# Fitting a nanobody to a nuclear transport factor 2 family protein

A site that mixes hydrophobic side chains with charged ones poses an awkward problem: a binder must cover the nonpolar surface without leaving charges stripped of both water and partners. The target here, a nuclear transport factor 2 family protein from Nitrobacteraceae, presented such a site, with aromatic residues among arginines and carboxylates. All structures and binding effects below were inferred by computation, not observed in experiments.

Target sequence: MTENIRALFDRWERVWHEGRFDLIPDCVGSHYIRHDERGDRTVTRDEYAAELHTVHQDRPGIRVVVYDHSFSTDRAWFRFAFVWPDPTTGEKRSRAGMQSYRIEGGKLAETWITMLNLGTAWADEPQISWTRRKT

Starting nanobody sequence: QVQLQESGGGLVQAGGSLRLSCAASGSISITNYMGWYRQAPGKQRELLASINGFGSTQYADSVKDRFTISRDNAKNTVYLQINSLKPEDTAVYYCNSFFYMKLDEDDDYWGQGTQVTVSS

In silico complex, binder last:
Amino acid sequence: MTENIRALFDRWERVWHEGRFDLIPDCVGSHYIRHDERGDRTVTRDEYAAELHTVHQDRPGIRVVVYDHSFSTDRAWFRFAFVWPDPTTGEKRSRAGMQSYRIEGGKLAETWITMLNLGTAWADEPQISWTRRKT
Amino acid sequence: QVQLQESGGGLVQAGGSLRLSCAASGSISITNYMGWYRQAPGKQRELLASINGFGSTQYADSVKDRFTISRDNAKNTVYLQINSLKPEDTAVYYCNSFFYMKLDEDDDYWGQGTQVTVSS
């Protein structure tokens, strides 16, 4: 099961960082539940795909940088930061956070995300990829 | 910059109903949520309901049975039907619009609010 979770998040990273939005049906369940500072929201896979497109359109070059992770049978936990160039000034922006996922049927089903204030970043070195630590 | 204007508040007897409206001055992305909040004196602002441009809704448990949110994308307007009103529902009701993911301090838009007063 952990190898299936690694493959899932390797695909999910390609969606985010390589623009492989064609992979979204292989990553996200038919419905996806989000818990964040704005409360609880359920969206369909297609609605979430539209939201992801909007994020990348509004903030070209956005990346999710992972600093640490932990996988279990049906859960994944990440310490991460969003990093993007300001669309007007080009200044690097960041927000550090934590995110966990519930996985169901090999796909993302539910997530909890919390973030620190704008301008925050973790001081340590990031992982090589979302699923692979730096050696 | 989008401006939001609430309307439809007022004085109503307990057990009554009101329909609140929130008109946006410009187009709101289908991926944005429109939400209704309320704030009574001395209390924190609370989220009541939200809706995205696809029609997906979320409700606070405290109001699920009595409140209904709807959205008219062509009119850039969101509505809150509030039924079976109680004196405890007395508050200023606010409309907002927000992005799916908050990355920047300027991602939210708020209206000025409309007063709802429920007499016993």

Numbering runs sequentially along each chain and follows no antibody scheme. In the starting design, the binder's CDR1 and CDR2 loops met target R41, E47, A50, E51 and T54. In CDR3, binder M101 and L103 reached the target's aromatic residues, while binder D107 and D108 paired with arginines. Each variant was built on the running best and compared with it.

## Y33D, N52H and F99Y

From what the model said, Y33D, N52H and F99Y together likely diminished binding severely. Binder Y33 had rested against target R41 and hydrogen-bonded to target E51, whereas the other two residues only grazed the target. An aspartate near that glutamate could be repelled, but the variant had no reliable pose in which to check this. The starting design was kept.

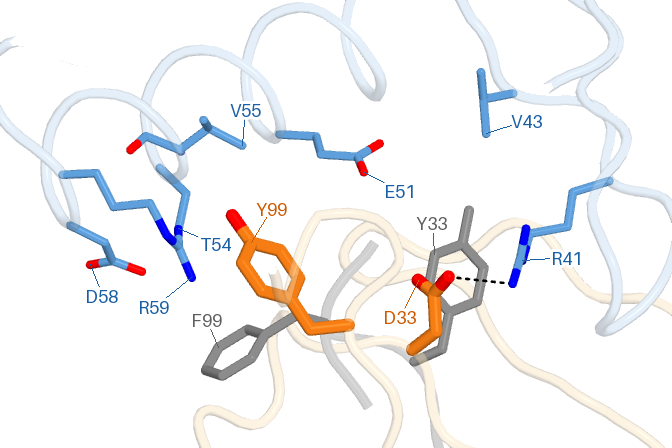
F99Y and Y33D, with old side chains in gray, new ones in orange and target residues, including R41, E51 and V55, in blue. Throughout, dashed lines are the polar contacts of just the one model drawn; the text counts only contacts that most of the models share.

## F54I, D104G and D108Y

The F54I, D104G and D108Y variant was predicted to engage the target far less strongly than the running best did. It gave up the binder F54 ring, which had covered target E47 and A50, and the salt bridge from binder D108 to target R38. No trustworthy pose emerged, so the cause remained uncertain, and the replacements were dropped.

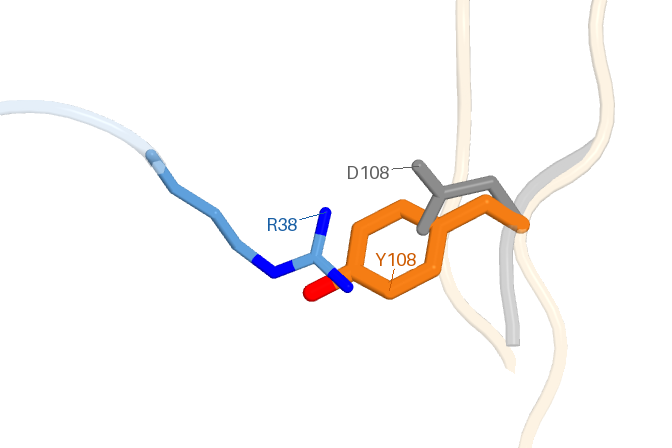
D108Y beside target R38, with the variant laid onto the earlier design's pose.

## K102G

With K102G, the modelled binder was about as tight as the running best. The lysine had leaned on target R38 and made a backbone hydrogen bond to target R95; glycine held no lasting contact. Gains nearby, such as binder M101 reaching target Y48, may have offset the loss. Lysine stayed.

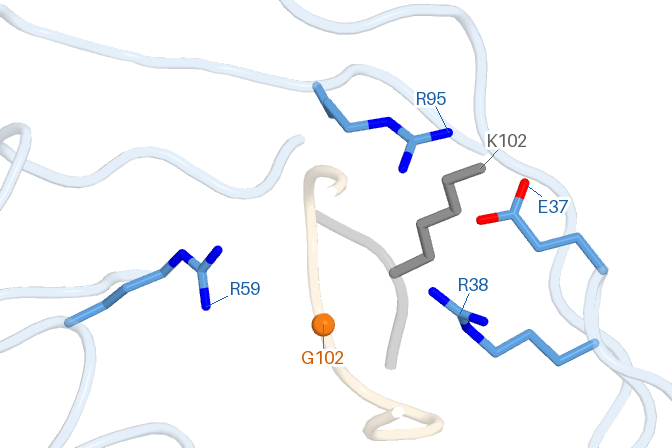
K102G among target E37, R38, R59 and R95.

## M101F and D107E

According to the model, M101F with D107E likely enhanced binding. Methionine had touched target W16 and F82, while phenylalanine met target W16, Y48, E51, L52 and V55. Binder E107 preserved the salt bridge to target R59, which binder D104 now shared. A broad, rigid ring plausibly filled this largely hydrophobic pocket better than a flexible chain, although neither replacement was tested alone. Both entered the running best.

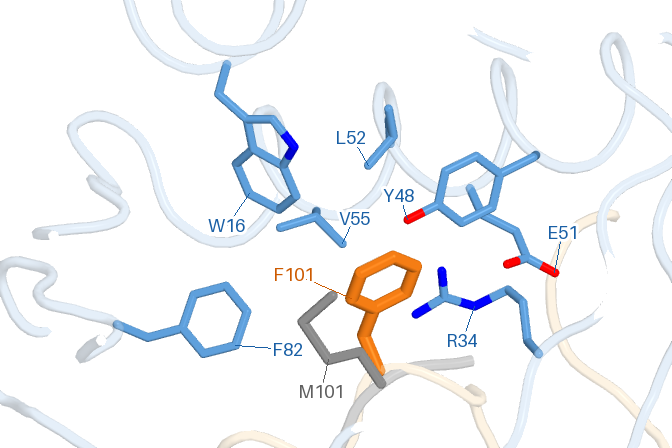
M101F with target W16, Y48, L52, V55 and F82.

## F98Q and D104Y

The F98Q and D104Y variant was computed to hold the target much less strongly than the running best did. Binder F98 had lain against target R38, and binder D104 had paired with target R59. Aromatic faces and carboxylates both suit arginine, so either loss might have mattered, but the variant could not be placed with confidence. It was discarded.

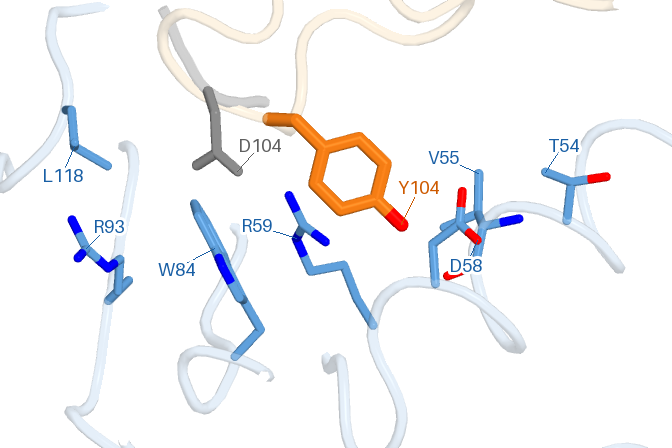
D104Y with target D58, R59, W84 and R93.

## Y100K, K102Y and L103Y

Next came Y100K, K102Y and L103Y, and the result was a looser predicted binder than the running best. Binder K100 brought a positive charge close to target R41, and binder Y102 lacked the lysine's salt bridge to target E37. Binder Y103 met target D36 and M115 in place of target R59, F82 and W84. Repulsion and lost hydrophobic contact were both plausible costs, and none of the replacements was kept.

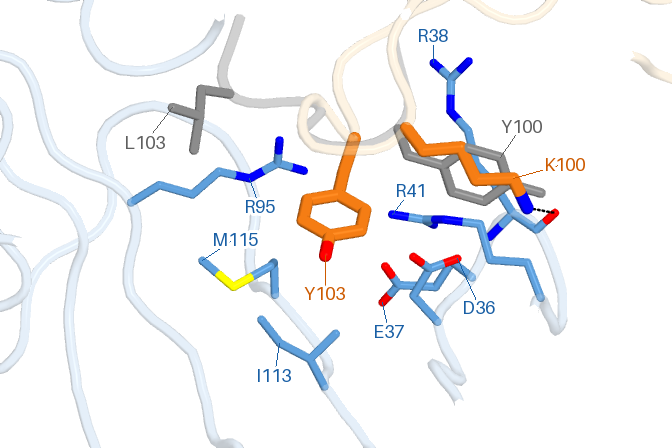
L103Y and Y100K with target D36, R41 and M115, the old binder laid onto the new pose.

## Y100P

The model indicated that Y100P likely strengthened binding. Tyrosine had lain against target R38 and R41, whereas proline touched target E51. Elsewhere, binder Y33 regained target R41 and binder N52 formed a hydrogen bond to target E47. Proline restricts the backbone, so it may have steadied the loop while clearing bulk from beside the arginines. This lone replacement joined the running best.

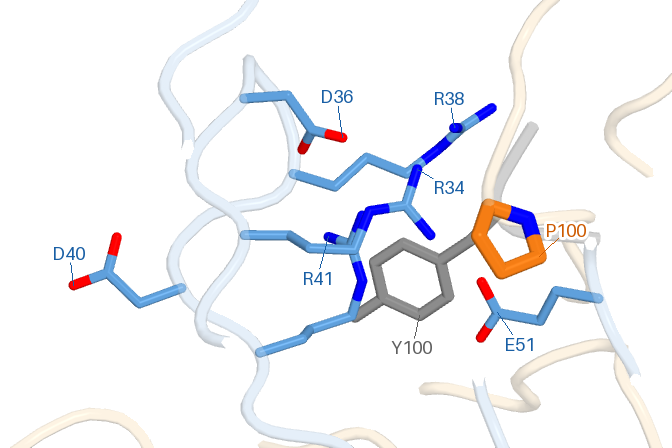
Y100P with target R38, R41 and E51.

## Y33F and L103G

The Y33F and L103G variant was expected to engage the target far more weakly than the running best did. Binder F33 still met target R41, but binder G103 abandoned the leucine's contacts with target R59, F82 and W84. Leaving that aromatic patch uncovered seemed the likelier cause, though the missing tyrosine hydroxyl could not be ruled out. Neither replacement was retained.

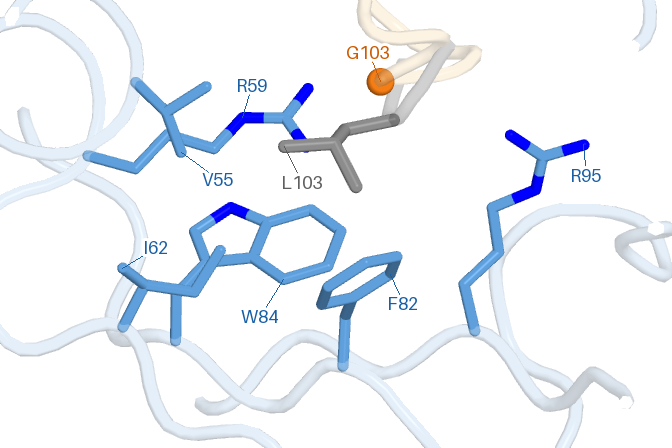
L103G with target R59, F82, W84 and R95.

## F101Y and E107D

When F101Y and E107D were evaluated, the modelled binder was looser than the running best. Binder D107 kept the salt bridge to target R59. Binder Y101 stayed in the pocket, trading target E51 for F82 and hydrogen-bonding to target Y48. Burying a hydroxyl means removing its water, a cost the new bond may not have repaid. The pair was set aside.

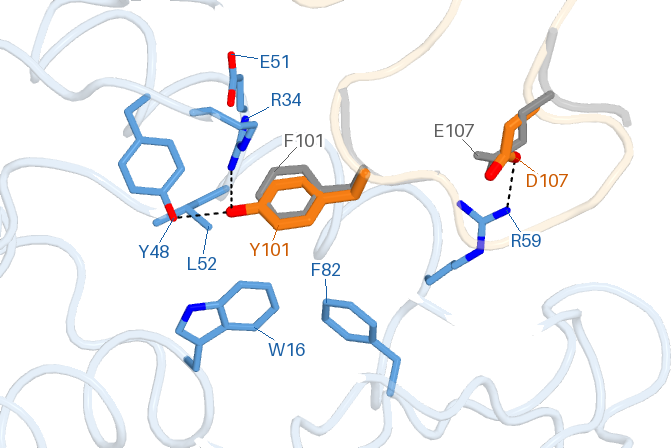
F101Y and E107D with target W16, Y48, R59 and F82.

## D104F

From what the model said, D104F likely had little effect on binding. The aspartate's salt bridge to target R59 gave way to a ring lying against target R59 and W84, while binder L103 lost touch with that arginine. Nonpolar contact apparently made up for the charge pair without surpassing it. The running best kept its aspartate.

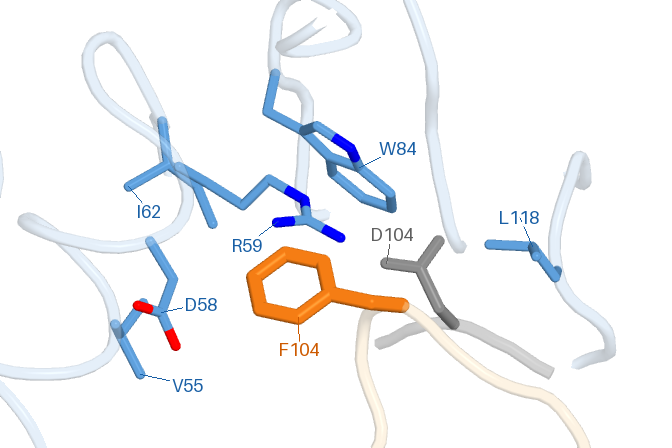
D104F with target R59, W84 and L118.

## Q58L and P100H

The Q58L and P100H variant engaged the target less strongly in the prediction than the running best did. Binder L58 could not reproduce the glutamine's hydrogen bond to the backbone of target D40. Binder H100 gained hydrogen bonds to target D36, R38 and R41, but binder N52 lost its bond to target E47. The new bonds may have been worth less than the arrangement they disturbed. Both replacements were dropped.

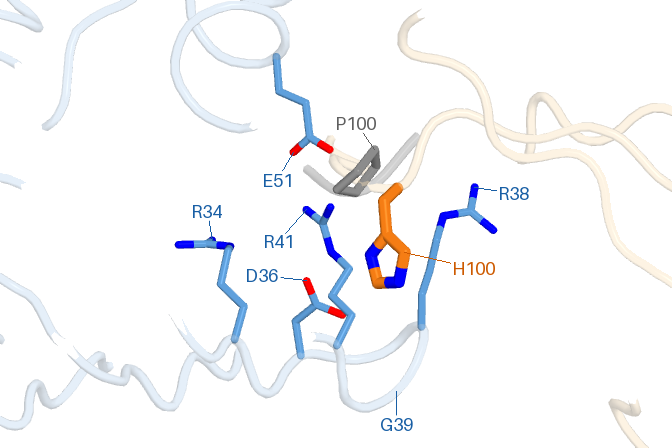
P100H with target D36, R38, R41 and E51.

## L103V, E105D and E107D

Combining L103V, E105D and E107D gave a binder predicted to be tighter than the running best. Valine kept the leucine's contacts with target R59, F82 and W84, adding target I62 and a backbone hydrogen bond to target R95. Binder D105 stayed against target L118 and gained a salt bridge to target R95, while binder D107 still paired with target R59.

The shorter side chains may have let the loop settle more snugly, though their separate contributions were unknown. All three were carried forward.

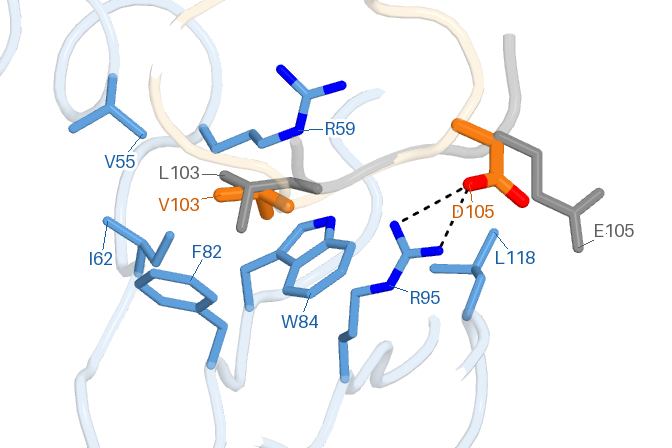
L103V and E105D with target I62, F82, W84, R95 and L118.

## Y33Q, Q58Y and V103D

By the model's account, Y33Q, Q58Y and V103D likely weakened binding greatly. Binder D103 formed a salt bridge to target R59 but left target I62, F82 and W84, as might be expected of a charge facing nonpolar surface. The pose shifted: binder Q33 still touched target R41 and binder Y58 reached target I33 and H35, but binder T31 lost target A50, E51 and T54. The running best was unchanged.

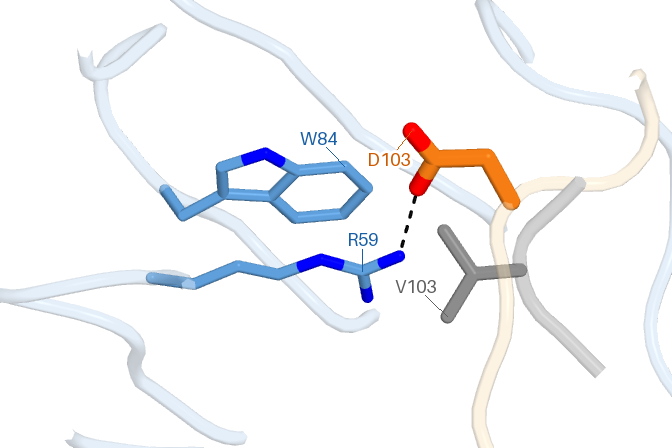
V103D with target R59 and W84, the old binder laid onto the new pose.

## P100H, V103I and D108Q

The P100H, V103I and D108Q variant was computed to bind far less strongly than the running best did. Isoleucine preserved the valine's contacts and added target V55. Histidine again bonded to target D36 and R41 as binder N52 lost target E47, and binder Q108 could not maintain the salt bridge to target R38. The contacts pointed more to the lost proline and charge than to isoleucine, without isolating either. Nothing was carried forward.

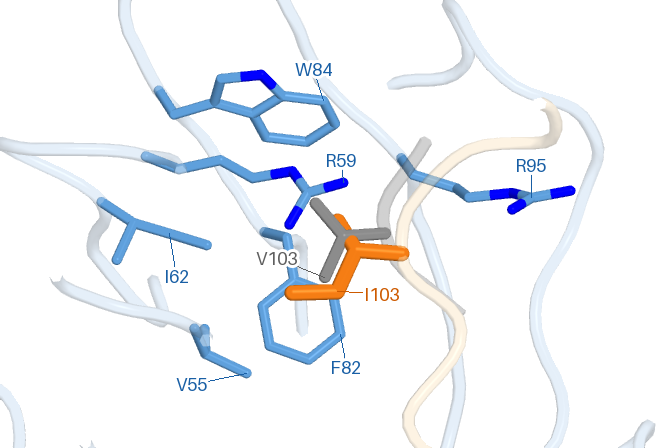
V103I with target V55, I62, F82 and W84.

## Q58N and K102G

With Q58N and K102G, the predicted binder was looser than the running best. The shorter binder N58 kept target R41 but no longer reached target D40. Glycine gave up the lysine's salt bridge to target E37 and its contact with target M115. K102G alone had been about neutral in the starting design, so either Q58N carried the cost or the lysine mattered more in the altered loop. Neither replacement was adopted.

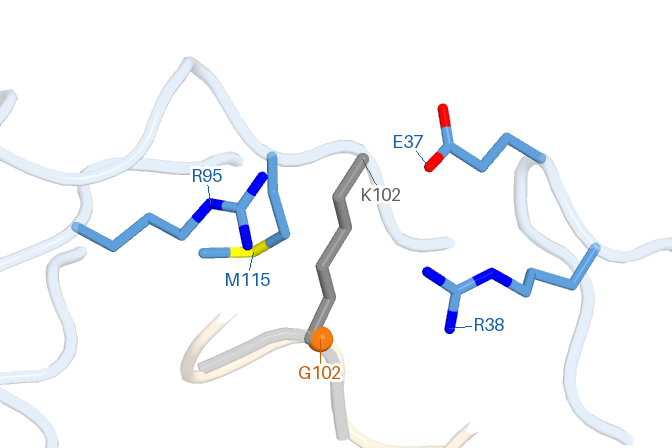
K102G with target E37, R38, R95 and M115.

## F99R

The model suggested that F99R likely diminished binding. Phenylalanine had covered target E51, T54 and V55 along a helix. Arginine kept the backbone hydrogen bond to target R38 and formed a salt bridge to target D58, but also came close to the positive target R59. Lost packing and repulsion probably outweighed the new pair, and phenylalanine stayed.

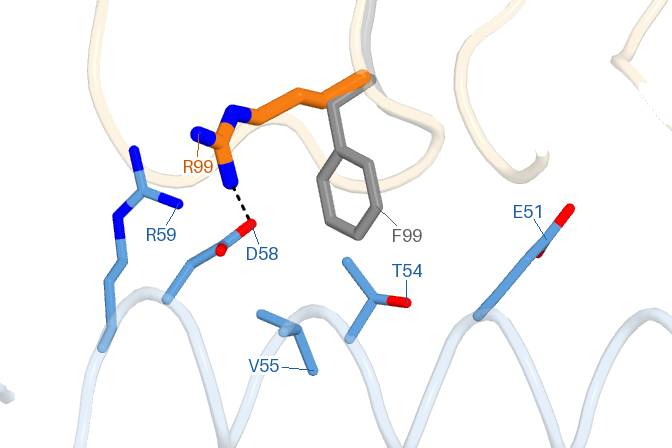
F99R with target E51, T54, V55, D58 and R59.

## The final design and what the target wants

The overall best was the design reached with L103V, E105D and E107D. It differed from the start by Y100P, M101F, L103V and E105D, since binder position 107 had returned to aspartate. It was predicted to bind far better than the starting nanobody, with a confidently modelled interface.

Final sequence: QVQLQESGGGLVQAGGSLRLSCAASGSISITNYMGWYRQAPGKQRELLASINGFGSTQYADSVKDRFTISRDNAKNTVYLQINSLKPEDTAVYYCNSFFPFKVDDDDDYWGQGTQVTVSS

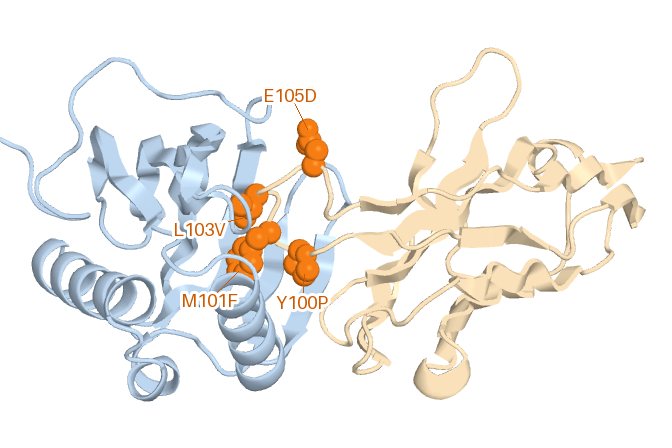
The whole final complex, with the target in pale blue, the binder in pale orange and the side chains that differ from the start as orange spheres.

The predictions favored a hydrophobic core in the binder's CDR3: phenylalanine at 99 against the target helix, proline at 100, phenylalanine at 101 beside target W16 and Y48, and a compact aliphatic residue at 103 against target F82 and W84.

Around that core, they favored acidic residues at binder positions 104 to 108, facing target R38, R59, R93 and R95, although 104 also tolerated phenylalanine. Binder Y33, N52, F54, Q58, F98 and K102 supplied supporting contacts that seemed worth keeping, on evidence drawn mostly from combined replacements.

The predictions disfavored arginine at binder position 99, along with variants carrying lysine or histidine at 100, tyrosine at 101, glycine, aspartate or tyrosine at 103, or an uncharged residue at 108. Several of these gained a hydrogen bond or salt bridge and still fared worse, so each new contact had to be weighed against those it displaced.